Student: The target is a response regulatory domain-containing protein from Acidobacteriota: MSANGENRVTIFLVEEDDETRRPLVRNLRGDGYHVIIALDEEDALERVGGGGVSADLVLVNLVGKSAEEALVTGRRIRVHAKCDGHTPVVIVADKYGEDVEGTEANVGGNDWVLYLGEEPNQLRNLLARLLHRNGGR

The starting binder is a nanobody, numbered sequentially along its chain: QVQLQESGGGLVQAGGSLRLSCAASGSISSFRRVGWYRQAPGKQREFVAISRPTSIEYAGSVKGRFTISRDNAKNTVYLQMNSLEPEDTAVYYCNVLKGFFEYWGQGTQVTVSA

Folding the sequences together gives this model.
Amino acid sequence: MSANGENRVTIFLVEEDDETRRPLVRNLRGDGYHVIIALDEEDALERVGGGGVSADLVLVNLVGKSAEEALVTGRRIRVHAKCDGHTPVVIVADKYGEDVEGTEANVGGNDWVLYLGEEPNQLRNLLARLLHRNGGR
Amino acid sequence: QVQLQESGGGLVQAGGSLRLSCAASGSISSFRRVGWYRQAPGKQREFVAISRPTSIEYAGSVKGRFTISRDNAKNTVYLQMNSLEPEDTAVYYCNVLKGFFEYWGQGTQVTVSA
Repeated sequence: MSANGENRVTIFLVEEDDETRRPLVRNLRGDGYHVIIALDEEDALERVGGGGVSADLVLVNLVGKSAEEALVTGRRIRVHAKCDGHTPVVIVADKYGEDVEGTEANVGGNDWVLYLGEEPNQLRNLLARLLHRNGGR
Repeated sequence: QVQLQESGGGLVQAGGSLRLSCAASGSISSFRRVGWYRQAPGKQREFVAISRPTSIEYAGSVKGRFTISRDNAKNTVYLQMNSLEPEDTAVYYCNVLKGFFEYWGQGTQVTVSA
């Protein structure tokens, strides 16, 4: 019996906020993910431009950028990484109203916008769903 | 990592006032939610006041007497407590939601004597 898919699943993370990055990486690794970390868009593009980087999901949280700008970044990372075109891109929205808080929207292909709410497992559940994993594992 | 430091607690007579402060590391303008909770001896922690960007909520037992506010320049959240009653005696906790994570202060004791 194999659980290797969970231990071999790689998330490419772009997280610009140092106070958020460290505990986020800790939680993702605690959930069994391998995490490749980029500090901003420029760092991310350098990493994938150097070759040899693959990911099963691209997660982008850019400070002060629109959802559209963050999606461009996420899509560029997917294009340059060793991953197929169906690899999910998830961006964390920076500014949004209470009408979308706590929801996730598919914005074409396998591109997603996460509107953070107050549920502590919102990201974990989205990642599990997009990567076809059980949320409690 | 967000660090929260509460102050302003103490002993006060019924009918009096106290102002609690919660100094935060980093910029509080980025917090999605700030709030105050309290826990009396032998009881569960309960909601007191919550401030979101577009709304403020109060527990029914404190509405009209307590006011939550923020000072972004000082990175400080306040709870103004007026017309205090002995039933308000509790440890008061500051709580914030930043990004994906919730953070708690260590608490400050408020004691209201009859």

What is the site like?

Tutor: It is acidic, with target D17, E19, E98 and E118 around a hydrophobic patch that includes L24, V92 and L116. Every structure here, and every gain, loss or tie, is a computational estimate rather than a measurement.

Student: Take T54D/K98R/G99W. In CDR2, T54 hydrogen-bonds to target E98. In CDR3, K98 forms salt bridges with target D17 and E19, and G99 grazes L116.

Tutor: This mutant is predicted to bind more tightly and becomes the parent sequence. The pose shifts, and W99 lies against target T20, L24, N61, V92 and L116. R98 pairs with target D17 and hydrogen-bonds to T20, while D54 bonds to target E98's backbone despite their like charges. Tryptophan plausibly fills space that glycine leaves empty, but no swap can take sole credit.

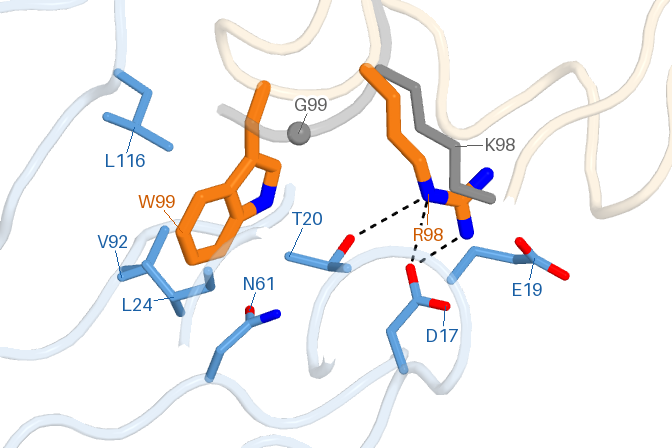
G99W and K98R near target D17, T20 and L116, with old side chains gray, new ones orange and target residues blue. These views use one predicted model apiece and draw its polar contacts as dashes; some don't hold up in repeat predictions, and the text doesn't count them.

Student: What about R33N in CDR1? The arginine makes a salt bridge with target E118.

Tutor: It is predicted to destabilize the complex greatly, and no reliable pose emerges. Asparagine probably lacks the charge and reach to hold that glutamate.

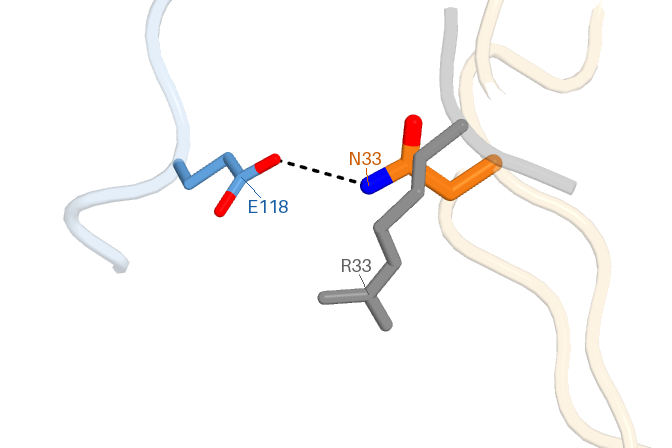
R33N beside target E118.

Student: And S55R in CDR2, where serine hydrogen-bonds to target E98 through backbone and side chain?

Tutor: Predicted binding is about unchanged, so the parent sequence stays. R55 gains a salt bridge with target E98, but binder P53 and D54 lose contacts there, which may cancel the benefit.

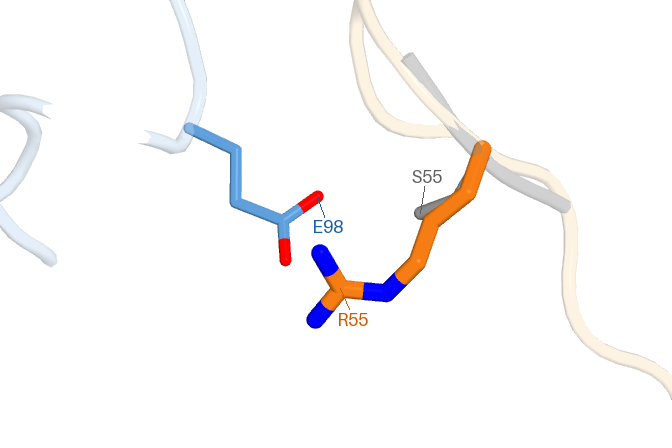
S55R beside target E98.

Student: How does D54N/L97N fare? D54 bonds to target E98, and L97 in CDR3 rests against target E118.

Tutor: Much weaker binding is predicted, with no trustworthy pose. Removing a like charge sounds helpful, so losing leucine's nonpolar surface may be the cost, but the swaps aren't separated.

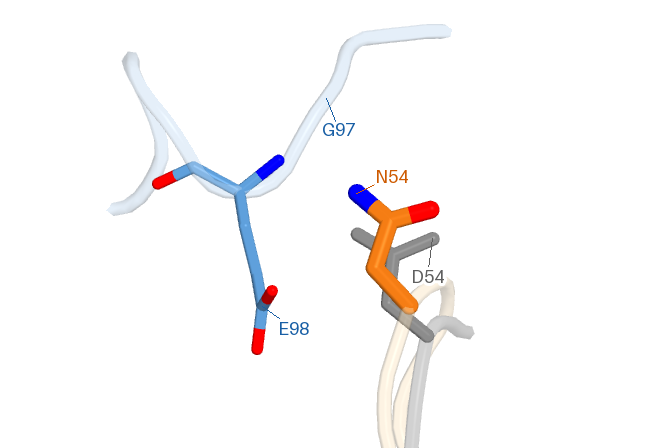
D54N near target G97 and E98.

Student: Consider R52K/L97M. R52 in CDR2 has a salt bridge with target E118, which L97 also touches.

Tutor: The pair is predicted to stabilize the complex and is carried forward. K52 gives up the bridge and leans on target E98. M97 still meets target E118, and binder R33 now packs there too. Flexible methionine may fit better, though either swap could be responsible.

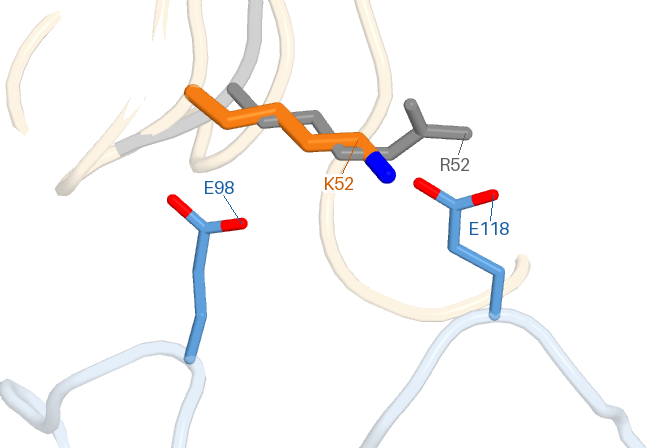
R52K with target E98 and E118.

Student: What of S55K/W99L? S55 bonds to target E98, and W99 covers target T20, N61, V92 and L116.

Tutor: It is predicted to bind far more weakly, without a dependable pose. Since position 55 tolerates arginine, I suspect leucine is too small to replace the tryptophan, though lysine may contribute.

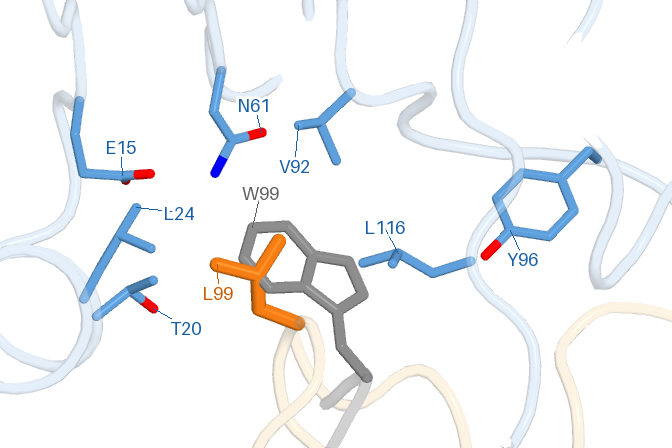
W99L among target T20, N61, V92 and L116.

Student: Try R32L/D54I/S55N. R32 in CDR1 bonds to the backbone of target Y96 and G97 and pairs with E101. D54 and S55 hold target E98.

Tutor: The prediction is strong destabilization. L32 moves against target G117 and E118, I54 touches G97, and N55 keeps a bond to E98. Hydrocarbon side chains cannot replace the lost polar bonds, which likely outweighs binder K52's new salt bridges.

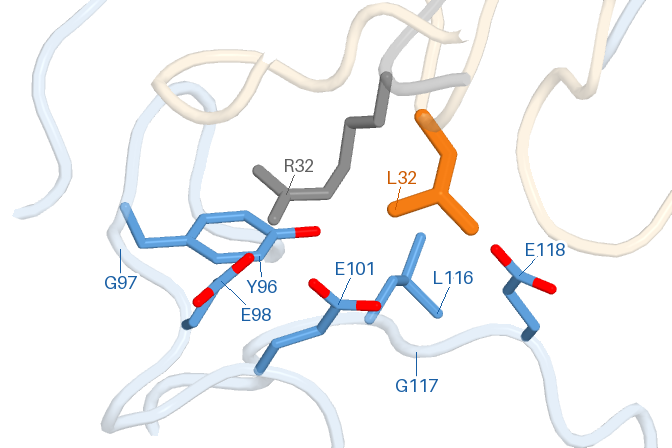
R32L near target Y96, G97, E101 and E118.

Student: And S29N/P53G/F101M? S29 in CDR1 has no lasting contact, P53 touches target E98, and F101 in CDR3 lies on target T20, P23 and L24.

Tutor: This mutant is predicted to bind much more weakly, and its placement is uncertain. Glycine may loosen CDR2, and methionine lacks the flat ring that covers the target helix.

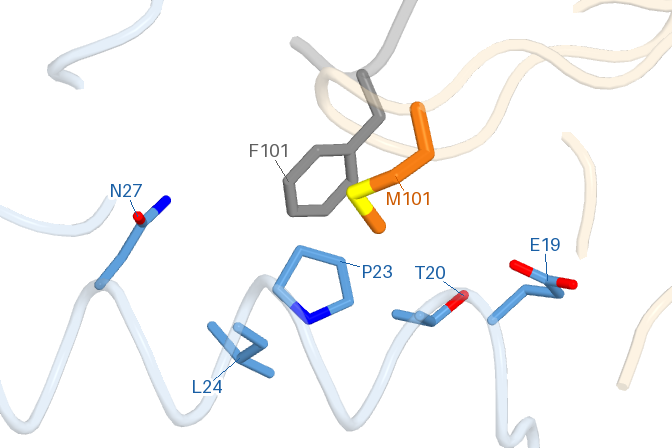
F101M near target T20, P23 and L24.

Student: What happens with R32H/F101L? R32 holds target Y96, G97 and E101, and F101 sits on that helix.

Tutor: They are predicted to destabilize the complex severely, leaving no credible pose. Histidine is shorter than arginine and mostly neutral, and leucine isn't aromatic, so two contact points may suffer together.

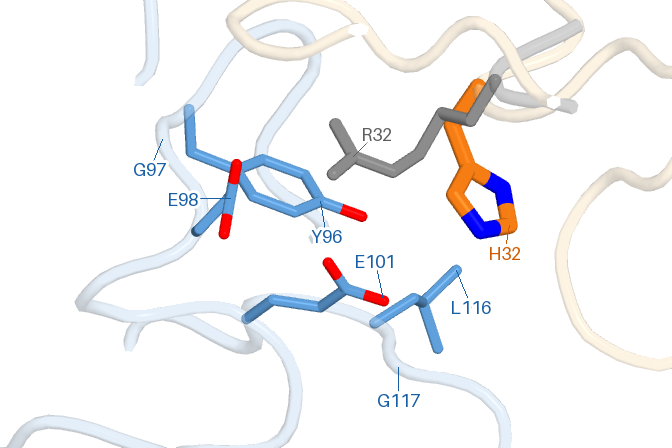
R32H near target Y96, G97 and E101.

Student: How about V34M in CDR1? The valine makes no consistent contact with the target.

Tutor: Tighter binding is predicted, and this becomes the parent sequence. M34 has no steady contact either, but binder S27 now meets target D17 and E19, and binder I28 meets target E16. The effect seems indirect, perhaps through internal packing that repositions CDR1.

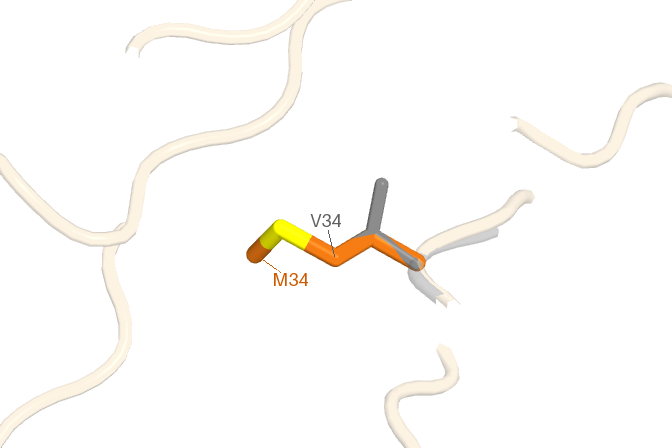
V34M, with no target residue close enough to draw.

Student: Take I28P/S29K/S55K. I28 touches target E16, D17 and V63, S29 now bonds to D17, and S55 bonds to target E98.

Tutor: The mutant is predicted to bind far more weakly. K29 finds target N61, L62, V63 and D94, but P28 keeps only D17, and K55 has no stable partner. The new bonds apparently cannot repay the losses in both loops.

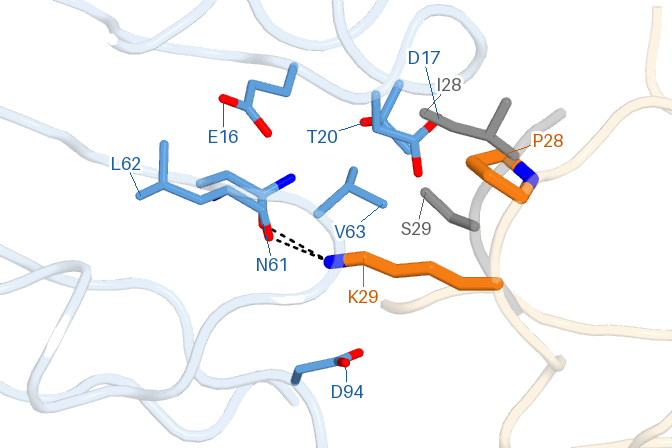
S29K and I28P near target E16, D17, V63 and D94.

Student: And R33H/D54W/S55Q? R33 pairs with target E118, while D54 and S55 bond to target E98.

Tutor: These swaps are predicted to destabilize the complex heavily. H33 hydrogen-bonds to target E118 without a salt bridge, W54 rests on Y96 and G97, and Q55 only brushes E98. Bulkier residues may pry CDR2 off that glutamate.

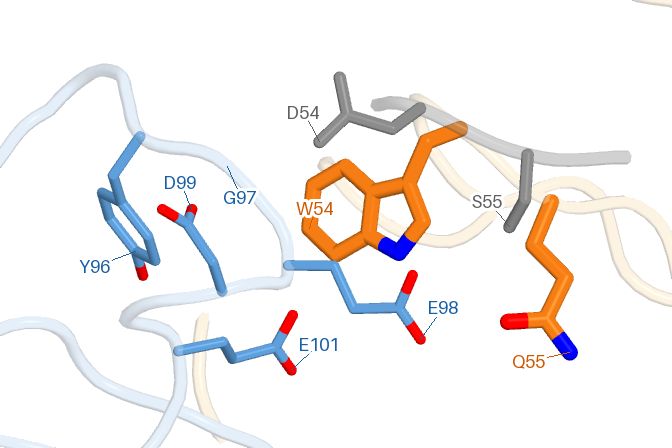
D54W and S55Q near target Y96, G97 and E98.

Student: What about D54S/W99Q? D54 grips target E98, and W99 covers the patch around target V92 and L116.

Tutor: Predicted binding is much weaker. S54 hardly reaches target E98, and Q99 hydrogen-bonds to target T20 and N61. Those bonds probably substitute poorly for a broad ring, and some CDR1 contacts vanish too.

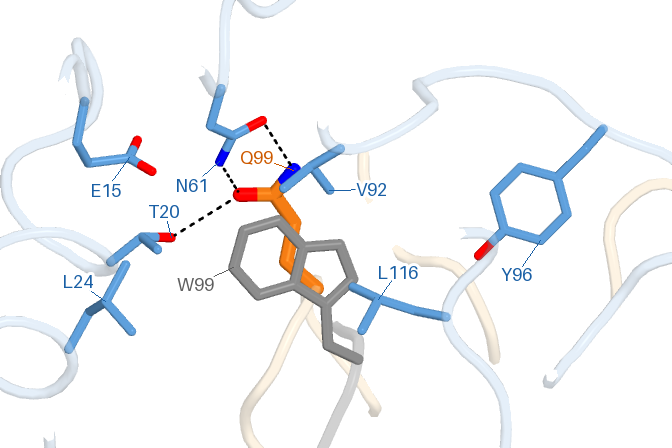
W99Q among target T20, N61, V92 and L116.

Student: Consider G26E/F101Y. G26 in CDR1 skims target E19, and F101 now touches just target P23.

Tutor: A large destabilization is predicted, with no convincing pose. E26 could repel target E19, or tyrosine's hydroxyl could fit badly. The cause remains unresolved.

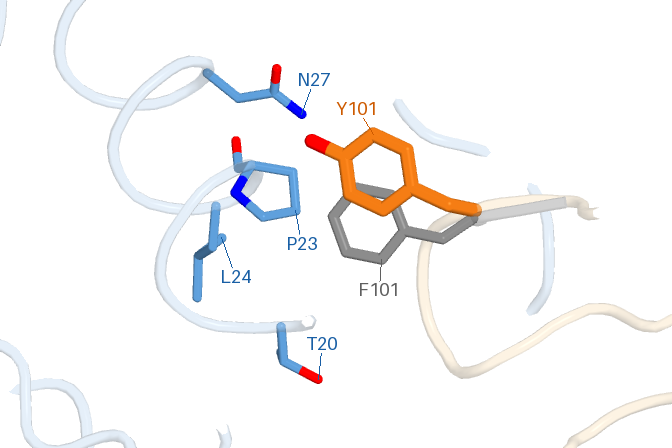
F101Y, laid onto the parent sequence's pose, near target P23 and L24.

Student: How does K52R/S55T/W99Q do? K52 and S55 contact target E98, and W99 lies over target T20, N61, V92 and L116.

Tutor: It is predicted to bind more weakly. R52 regains the salt bridge with target E118, and T55 keeps serine's bonds. Q99 bonds to target N61 and touches L116, while binder F100 slides toward target T20, L24 and V92. That may partly cover for the missing tryptophan.

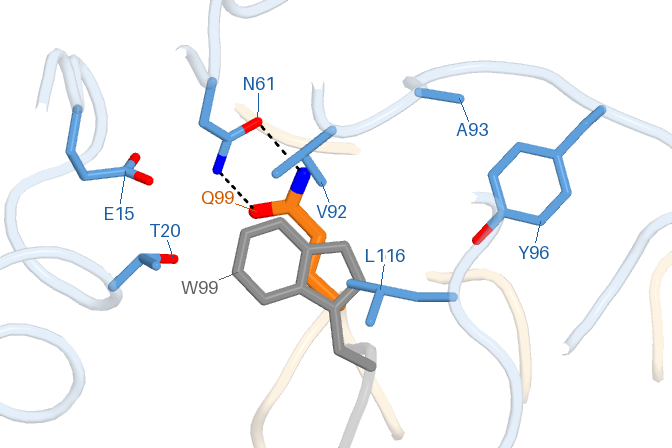
W99Q near target N61, V92 and L116.

Student: And R33Y, replacing the arginine that pairs with target E118?

Tutor: Tyrosine is predicted to destabilize the complex sharply, and no pose is well supported. As with asparagine and histidine, the missing positive charge is a likely reason.

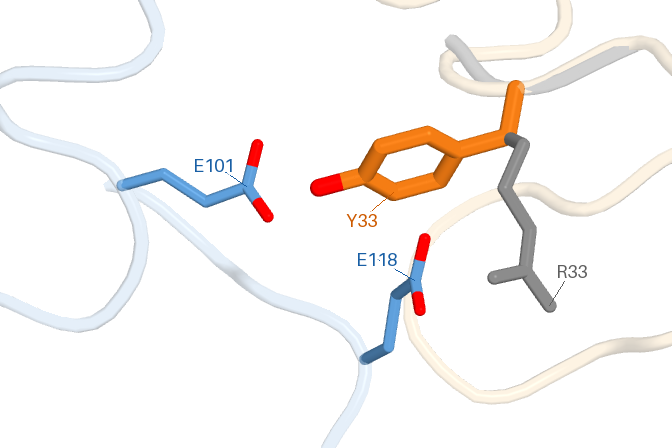
R33Y, laid onto the parent sequence's pose, near target E101 and E118.

Student: What of F100D/F101A in CDR3? F100 lies against target L116, E118, E119 and P120, and F101 against P23.

Tutor: Far weaker binding is predicted, and the pose cannot be trusted. Both rings disappear, and aspartate would probably be repelled by the target's glutamates.

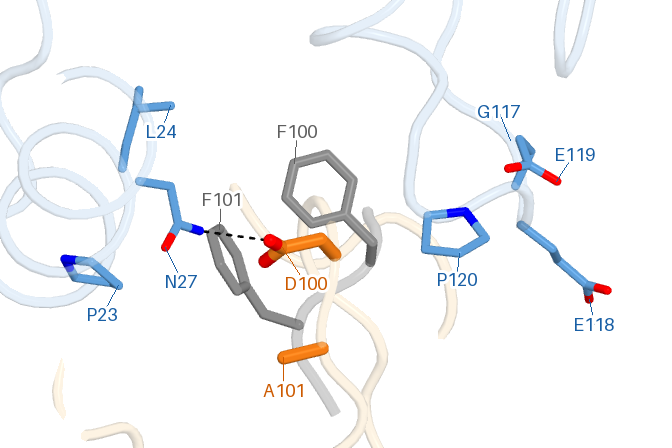
F100D and F101A near target P23, E118, E119 and P120.

Student: Which design is best overall?

Tutor: The one carrying V34M/R52K/T54D/L97M/K98R/G99W: QVQLQESGGGLVQAGGSLRLSCAASGSISSFRRMGWYRQAPGKQREFVAISKPDSIEYAGSVKGRFTISRDNAKNTVYLQMNSLEPEDTAVYYCNVMRWFFEYWGQGTQVTVSA

It is predicted to bind far more tightly than the starting design, with a confidently modelled interface.

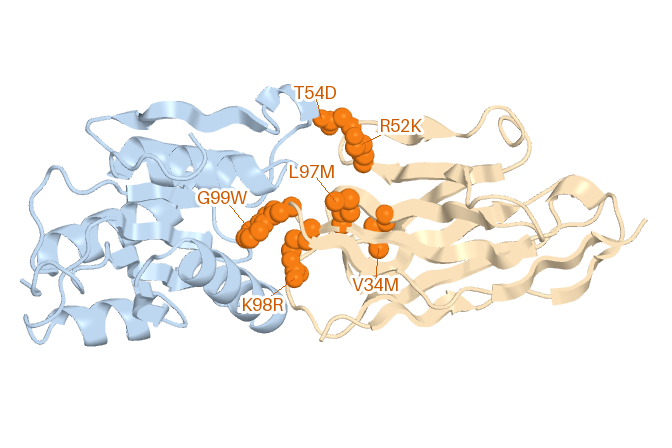
The final complex, with the target pale blue, the binder pale orange and side chains that differ from the start as orange spheres.

Student: So what does this target want from a binder?

Tutor: The predictions favor an aromatic CDR3, with W99 on target V92 and L116, F100 by P120, and F101 on P23. Around it, they favor arginines: binder R32 for target E101, R33 for target E118, and R98 for target D17. Binder P53, D54 and S55 hold target E98, while I28 and S29 meet target D17, apparently helped by M34. Binder K52 and M97 are favored as a pair.

They disfavor replacing R33 and, less certainly because those swaps come in groups, replacing R32, shrinking the CDR3 rings or enlarging position 54. Even on this acidic surface, an extra salt bridge brings no predicted gain when it displaces good contacts.